The target is an ester cyclase from Streptomyces.

Target sequence: MAGPAPDIHRELHRFHVMGDIVAVELTIRASFTGPFKTPVGTIEPTGAKLTVPTADFCYVENGKIKEFNCYVGLSAMLAQLGVQPDFASAVTASAATS

Starting binder sequence: SPFEDVALLFYDAEDNLVGEIILDPDDDPLSPDAADSRTRFDIPNVDYVVLVYRDDGGVRTVTAPLNR

Folding the sequences together gives this model.
Amino acid sequence: MAGPAPDIHRELHRFHVMGDIVAVELTIRASFTGPFKTPVGTIEPTGAKLTVPTADFCYVENGKIKEFNCYVGLSAMLAQLGVQPDFASAVTASAATS
Amino acid sequence: SPFEDVALLFYDAEDNLVGEIILDPDDDPLSPDAADSRTRFDIPNVDYVVLVYRDDGGVRTVTAPLNR
């Protein structure tokens, strides 16, 4: 479901095979044209272009695929949606638990 | 189609498909729950990989050997 960005797609930037390692660098591209739902409300669309980097690594060992790691640039996505870190809440919460 | 975006297809030395990893655009990467992942596999006899991707000209493939 691509509700906030129905035109979402991945663009390939790099594909590397170096012995037993397969690495793929991608950019997720989308336009923020639909509402983005959160547990505390909806962020209305801004029309902003979203460019979210991802990297994927596949590890082969002795001719066996053993591991696949996917890394998503979540902080870039959030910033492009207008979401800022909430350090004030973290400070308050950490003080309360001690 | 399973290849609307990007896929890695893994083949053995006899050209049998033995594994695939599909990077599906609908796995909701634009979500508060989007997160890095680490997945373990045990897929034997892999000899080469085919990258399948889409650009402005259509579906493209790139083949590369492994274990070289």

All structures, and all judgments of whether binding rose, fell or held, were computed rather than measured.

The first mutant was F10L+L30F+R68Q. Binder Phe10 had packed against target Cys58 and Ile65, binder Leu30 against target Ile8, Leu50 and Met77, and binder Arg68 had grazed target Gly19. Modeling suggested a large loss of affinity. No reliable pose emerged, perhaps because two hydrophobic contacts were reshaped at once.

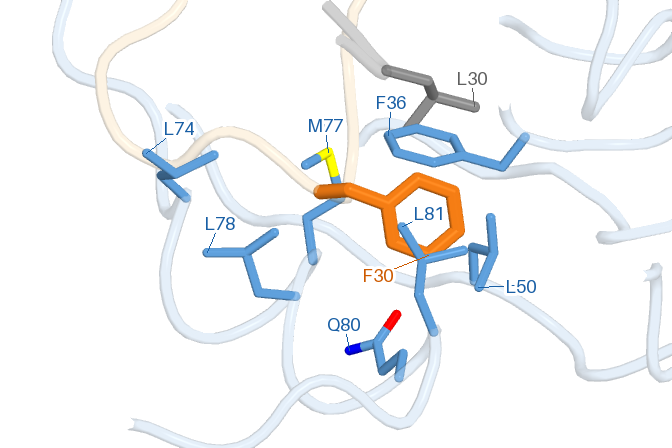
L30F, overlaid on the earlier pose near target Leu50 and Met77, with the old side chain gray, the new one orange and target residues blue. Throughout, dashed lines are the polar contacts of just the one model drawn; some don't hold up in repeat predictions, and the text doesn't count them.

D5L replaced a binder loop aspartate that touched target His9 and held target Arg10 through a salt bridge and a hydrogen bond to its backbone. Affinity was expected to fall steeply. The complex could not be modeled with confidence, plausibly because a leucine side chain can make neither polar interaction.

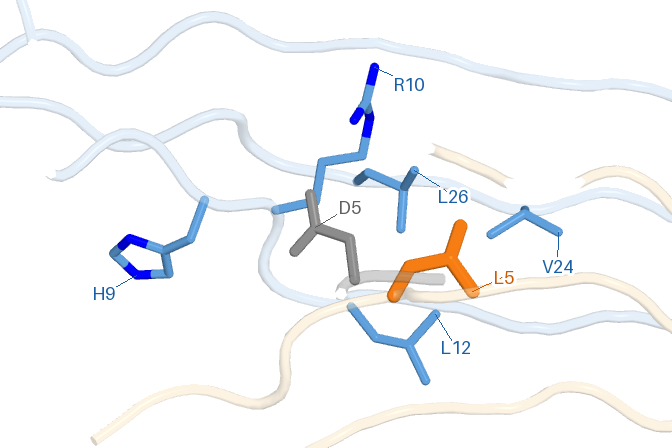
D5L, overlaid on the earlier pose near target His9 and Arg10.

In D36F+L66H, binder Asp36 had rested on target Tyr71 and hydrogen-bonded to the backbone of target Val72, while binder Leu66 had brushed target Val17, Gly19, Val22 and Val60. The pair was flagged as probably far looser than the starting design. Without a dependable pose, the two effects could not be separated.

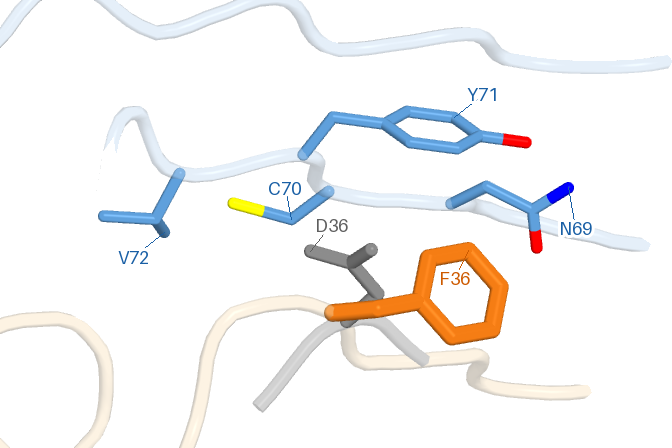
D36F beside target Tyr71 and Val72.

A64Y+L66H paired the same histidine with a change at binder Ala64, a strand residue lying against target Val17. Introduced into the starting design, it produced a large predicted loss of binding. The pose was again uncertain. Tyrosine may have been too bulky, or the shared histidine too polar for a patch of valines.

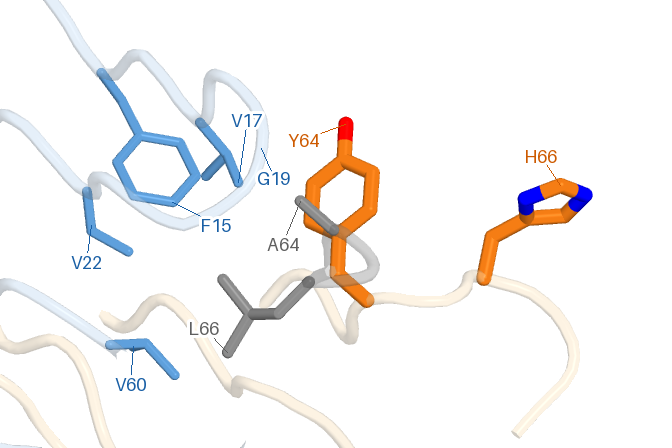
A64Y and L66H, overlaid on the earlier pose near target Val17, Val22 and Val60.

S37W+R38T altered the binder's third strand, where Ser37 paired backbones with target Cys70, and Arg38 touched target Asn69 and hydrogen-bonded to target Tyr71. The prediction classed it as roughly affinity-neutral, and it was not kept. Binder Trp37 preserved the pairing and covered target Phe68 and Cys70, while binder Thr38 met target Glu67 and hydrogen-bonded to target Asn69. Binder Phe41 lost target Phe68, so gains and losses may have canceled.

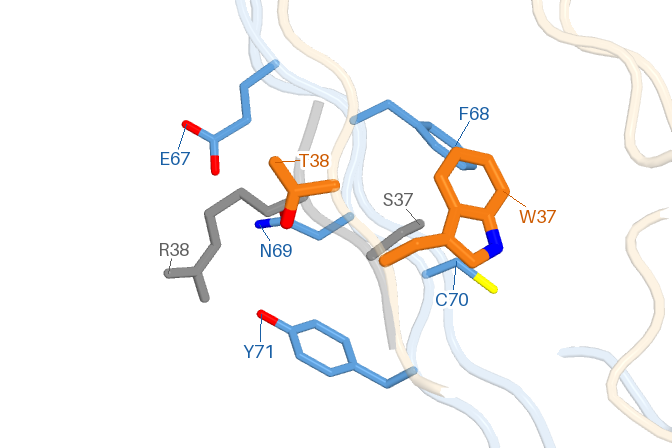
S37W and R38T along target Glu67 to Tyr71.

Next came D42Q+P65I. Binder Asp42 had formed a salt bridge with target Lys66 and a backbone hydrogen bond with target Ile65; binder Pro65 had only skimmed target Val17. Modeling indicated that the binder lost much of its affinity. No trustworthy pose resulted, and removing the negative charge was one possible cause.

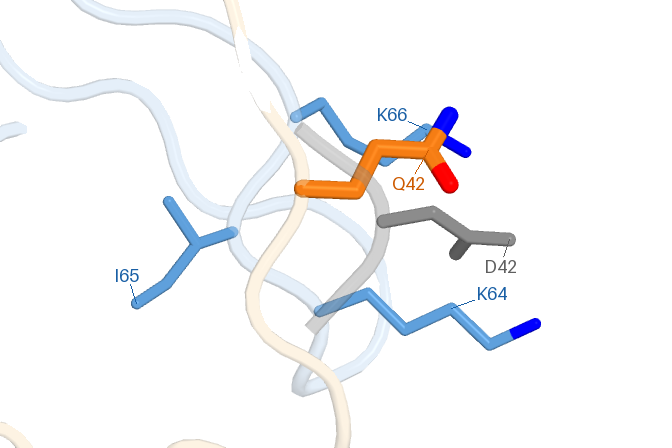
D42Q, overlaid on the earlier pose near target Lys64, Ile65 and Lys66.

D42T changed that same lysine-binding aspartate alone. With it, affinity was expected to decrease. Binder Thr42 leaned on target Lys64 but lost both the salt bridge and the backbone bond. Together with the glutamine mutant, this suggested that the lysine-rich stretch prefers an acidic partner.

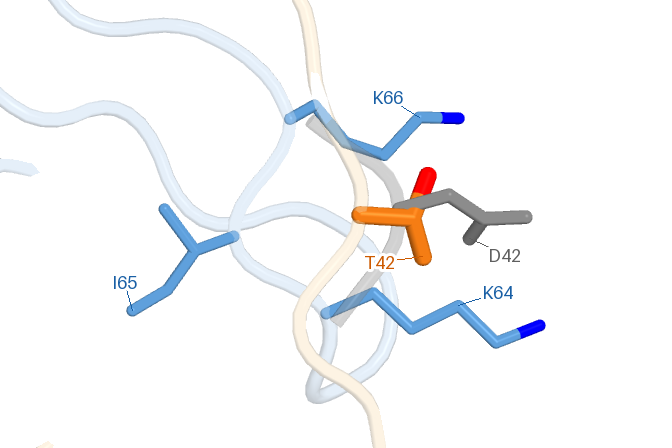
D42T beside target Lys64, Ile65 and Lys66.

F10N put a small amide in place of the binder ring that lay against target Cys58 and Ile65. It was flagged as probably much weaker than the starting design. No convincing pose was found; asparagine presumably covered this nonpolar patch poorly and was costly to strip of water.

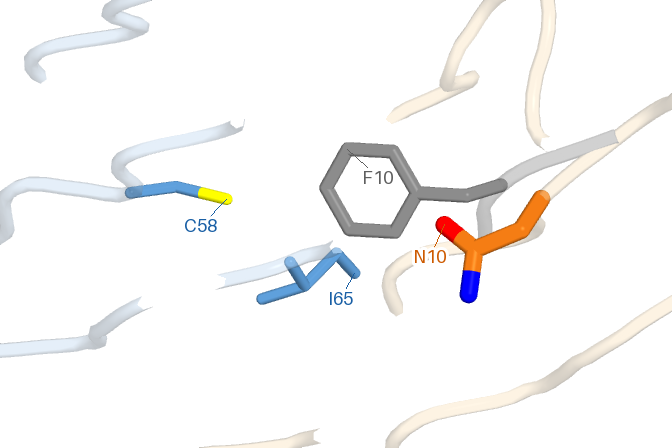
F10N beside target Cys58 and Ile65.

L30E+N45L changed two binder loop residues: Leu30, among target Ile8, Leu50 and Met77, and Asn45, whose backbone bonded to target Gly63. Together they produced a predicted loss of binding. The pose was unresolved, though a charge among hydrophobic side chains was a reasonable suspect.

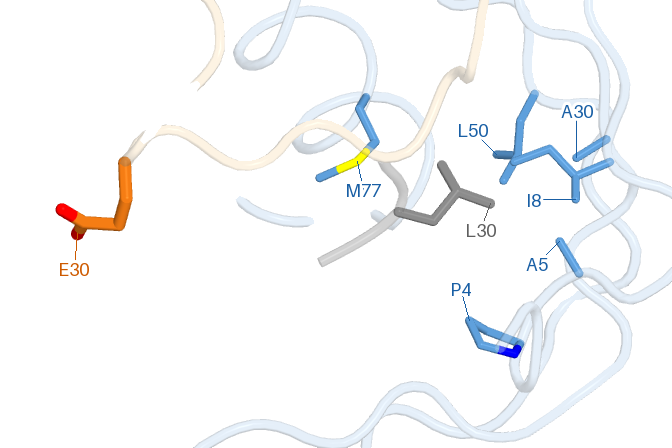
L30E, overlaid on the earlier pose near target Ile8, Leu50 and Met77.

D5N+P32I+L66A altered the binder's salt bridge to target Arg10, its proline against target Phe36 and its light contact around target Val60. The computed verdict was strongly affinity-reducing. No pose could be trusted. Like leucine, asparagine removed the charge at binder position 5, but the other substitutions may also have mattered.

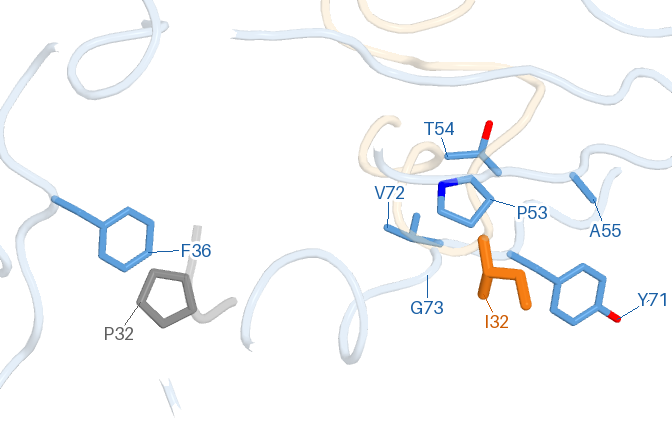
P32I, overlaid on the earlier pose near target Phe36.

F41Y added a hydroxyl to a binder loop ring that packed against target Ile65, Lys66 and Phe68 and shared a backbone bond with that lysine. Modeling suggested that the binder gained affinity, and this became the best design so far. Binder Tyr41 kept the same contacts, while binder Arg38 lost its hydrogen bond to target Tyr71, so the contacts did not explain the gain.

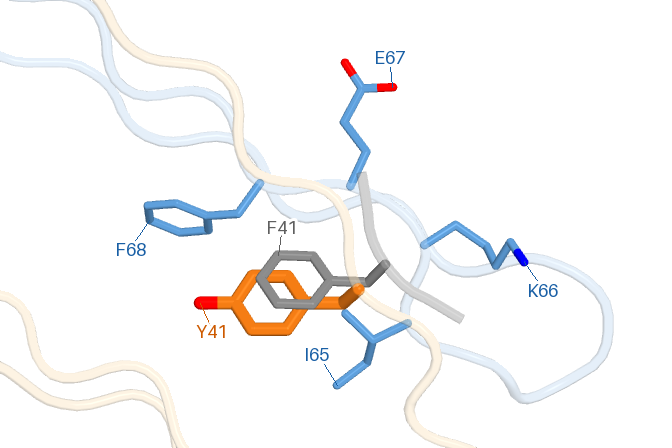
F41Y against target Ile65, Lys66 and Phe68.

D24G+V62R was built on that design. The backbone of binder Asp24 had hydrogen-bonded to target Arg10, and binder Val62 had touched target Phe15. Affinity was expected to increase, and both substitutions were carried forward. Both contacts survived. Glycine may have relaxed the loop, or arginine's long side chain may have suited the aromatic ring, but neither was tested alone.

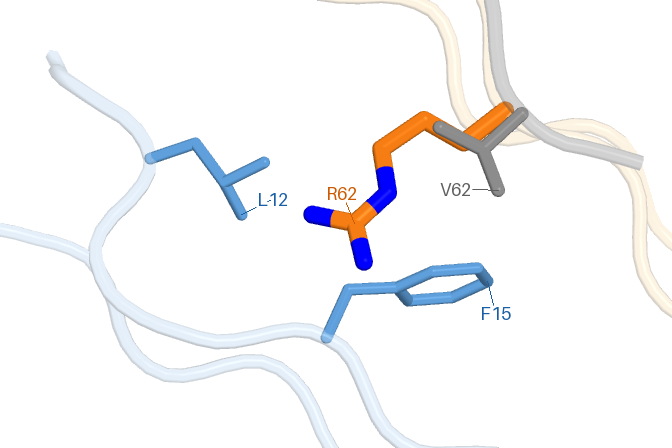
V62R near target Leu12 and Phe15.

In P25S+A35G+D36F, binder Pro25 and Ala35 had made only glancing contact with target Arg10 and Val72, respectively, and binder Asp36 had engaged target Tyr71 and Val72. The mutant was flagged as probably tighter and became the best design so far. Binder Ser25 made no lasting contact, Gly35 paired backbones with target Val72, and binder Phe36 packed against target Asn69 and Tyr71. Binder Pro29 and Leu30 shifted toward target Phe36 and Thr38. Glycine may have replaced the aspartate's bond to target Val72, which could explain why D36F fared differently here, although L66H was also absent.

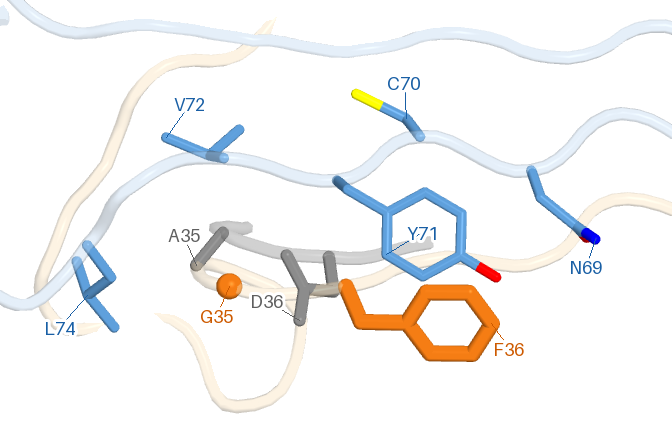
A35G and D36F beside target Asn69, Tyr71 and Val72.

E4G+L30E+L51F followed. Binder Glu4 had grazed target His9 and Arg10, binder Leu30 now lay on target Phe36 and Thr38, and binder Leu51 on target Leu12 and Phe15. Introduced into the best design so far, the substitutions produced a large predicted loss. Binder Gly4 and Glu30 held no stable contact. Binder Phe51 traded target Leu12 for Val17 and Val22, while binder Val6, Leu8 and Leu23 each lost a partner, suggesting that the larger ring disturbed the sheet's packing.

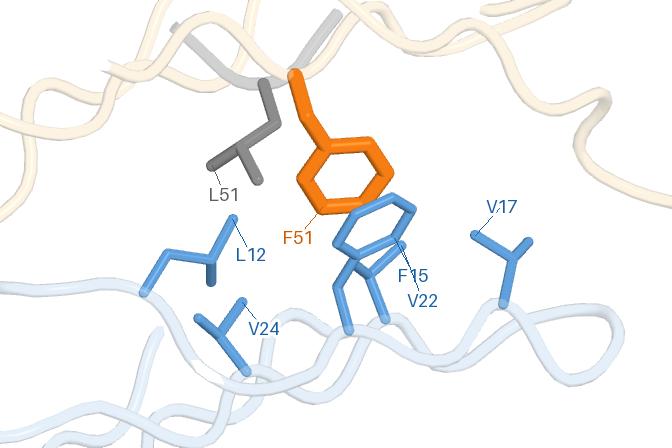
L51F among target Leu12, Phe15, Val17 and Val22.

I21W+R40H+V49Y placed rings on three binder strands. Ile21 had packed against target Phe68, binder Arg40 had skimmed target Lys66 and Glu67, and binder Val49 had brushed target Phe15, Val17 and Val22. The combination was predicted to reduce affinity sharply. It gave no reliable pose, possibly because the added bulk crowded the interface.

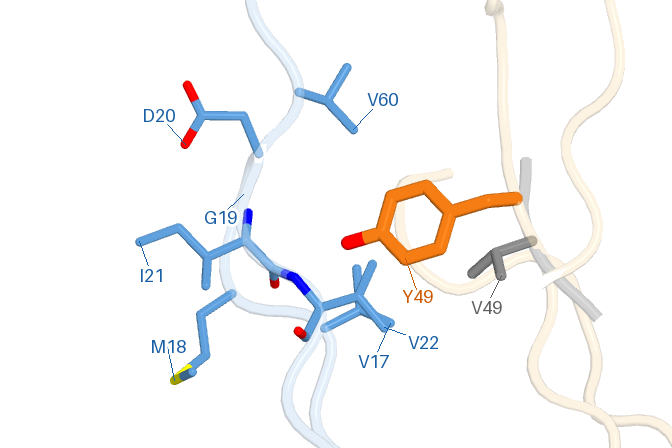
V49Y, overlaid on the earlier pose near target Val17 and Val22.

F10L+L30I made conservative changes to the binder's contacts with target Cys58 and Ile65 and with target Phe36 and Thr38. Modeling suggested a severe loss of affinity. Binder Leu10 reached only target Ile65, binder Ile30 slid to target Thr38 and Pro39, and the salt bridge from binder Asp27 to target Arg10 disappeared. Hydrophobicity without the matching shape was apparently not enough.

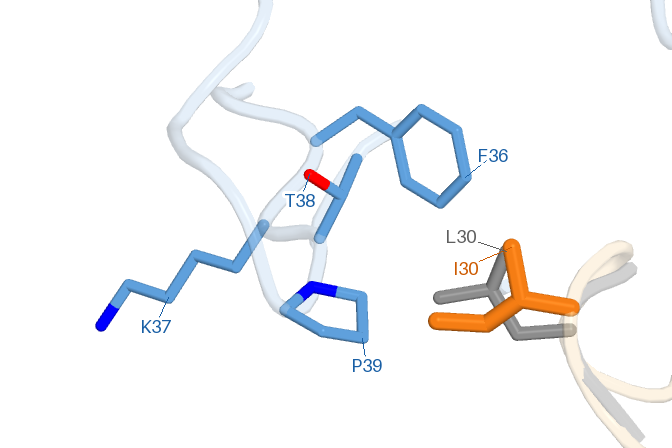
L30I near target Phe36, Thr38 and Pro39.

In I43V+Y53R+L66W, binder Ile43 had packed and paired backbones with target Ile65, binder Tyr53 had covered target Leu12, and binder Leu66 had touched target Val60. Affinity was expected to decline. Binder Val43 kept its contacts, and Trp66 added target Val17, Val22 and a hydrogen bond to target Gly19. Binder Arg53 left target Leu12 for the backbone of target Arg10, whose salt bridge to binder Asp27 broke. Those losses, along with lost packing on target Leu26, may have outweighed the additions.

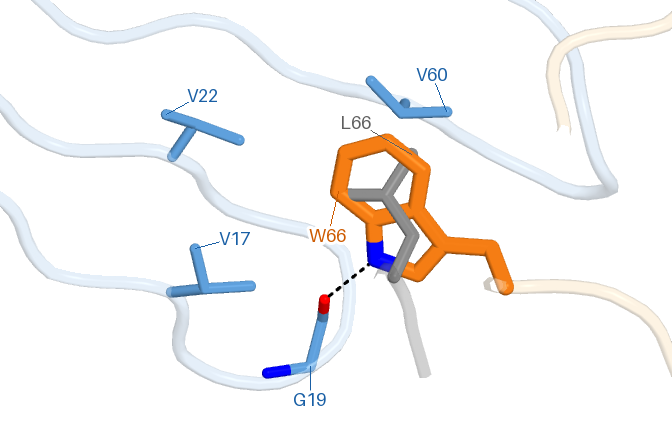
L66W among target Val17, Gly19, Val22 and Val60.

R38Y+L51A replaced binder Arg38, by then salt-bridged to target Glu67 and hydrogen-bonded to target Asn69, and binder Leu51, which lay on target Leu12 and Phe15. It was flagged as probably far looser than the best design so far. Binder Tyr38 touched only target Asn69, and binder Ala51 only target Phe15. Since the earlier threonine mutant had tolerated losing the arginine, the missing hydrogen bond or the lost leucine packing may have mattered more than charge.

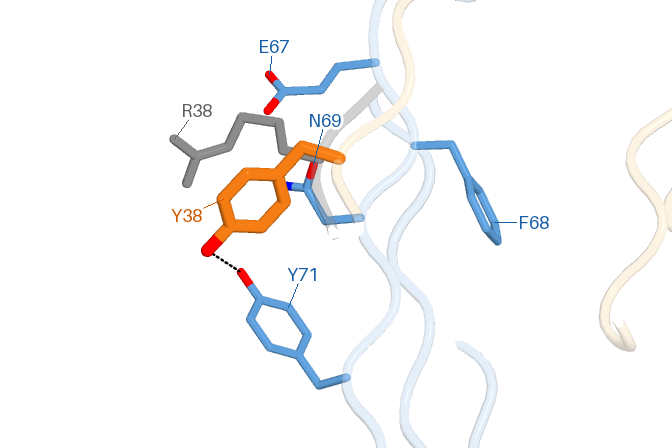
R38Y beside target Glu67 and Asn69.

The best design overall was D24G+P25S+A35G+D36F+F41Y+V62R, predicted to bind far better than the start, with a confidently modeled interface.

Final binder sequence: SPFEDVALLFYDAEDNLVGEIILGSDDDPLSPDAGFSRTRYDIPNVDYVVLVYRDDGGVRTRTAPLNR

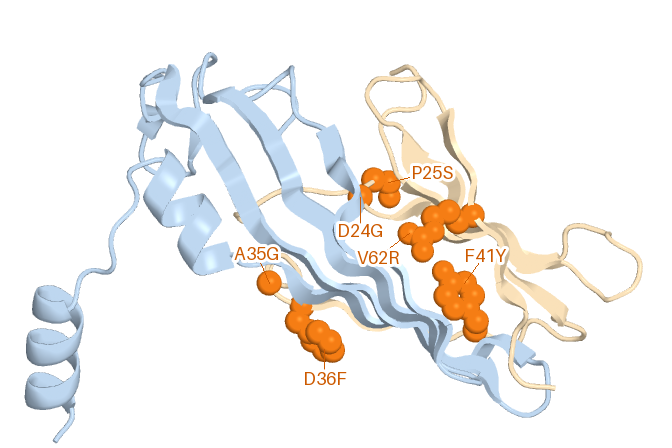
The final complex, with the target pale blue, the binder pale orange and side chains that differ from the start as orange spheres.

For this target, the predictions favor a binder whose residues 35 to 46 run along target Gly63 to Val72, joined by backbone hydrogen bonds. On that segment they favor tyrosine at 41, an acid at 42 facing target Lys64 and Lys66, and probably a hydrogen-bonding side chain at 38. Gly35 with Phe36 was favored as part of a set, as was Gly24 with Arg62. Target Arg10 appears to want an acidic partner, supplied first by binder Asp5 and finally by Asp27.

The nonpolar surfaces favor closely fitted side chains: binder Phe10 against target Cys58 and Ile65, binder Leu30 against target Phe36 and Thr38, and binder Leu51 and Tyr53 around target Leu12. The predictions argue against neutralizing the interface acids, shrinking binder Phe10 or putting a charge at binder position 30. More tentatively, since these substitutions came in combinations, they discourage resizing binder Leu51 or adding rings at binder positions 21, 49, 64 and 66.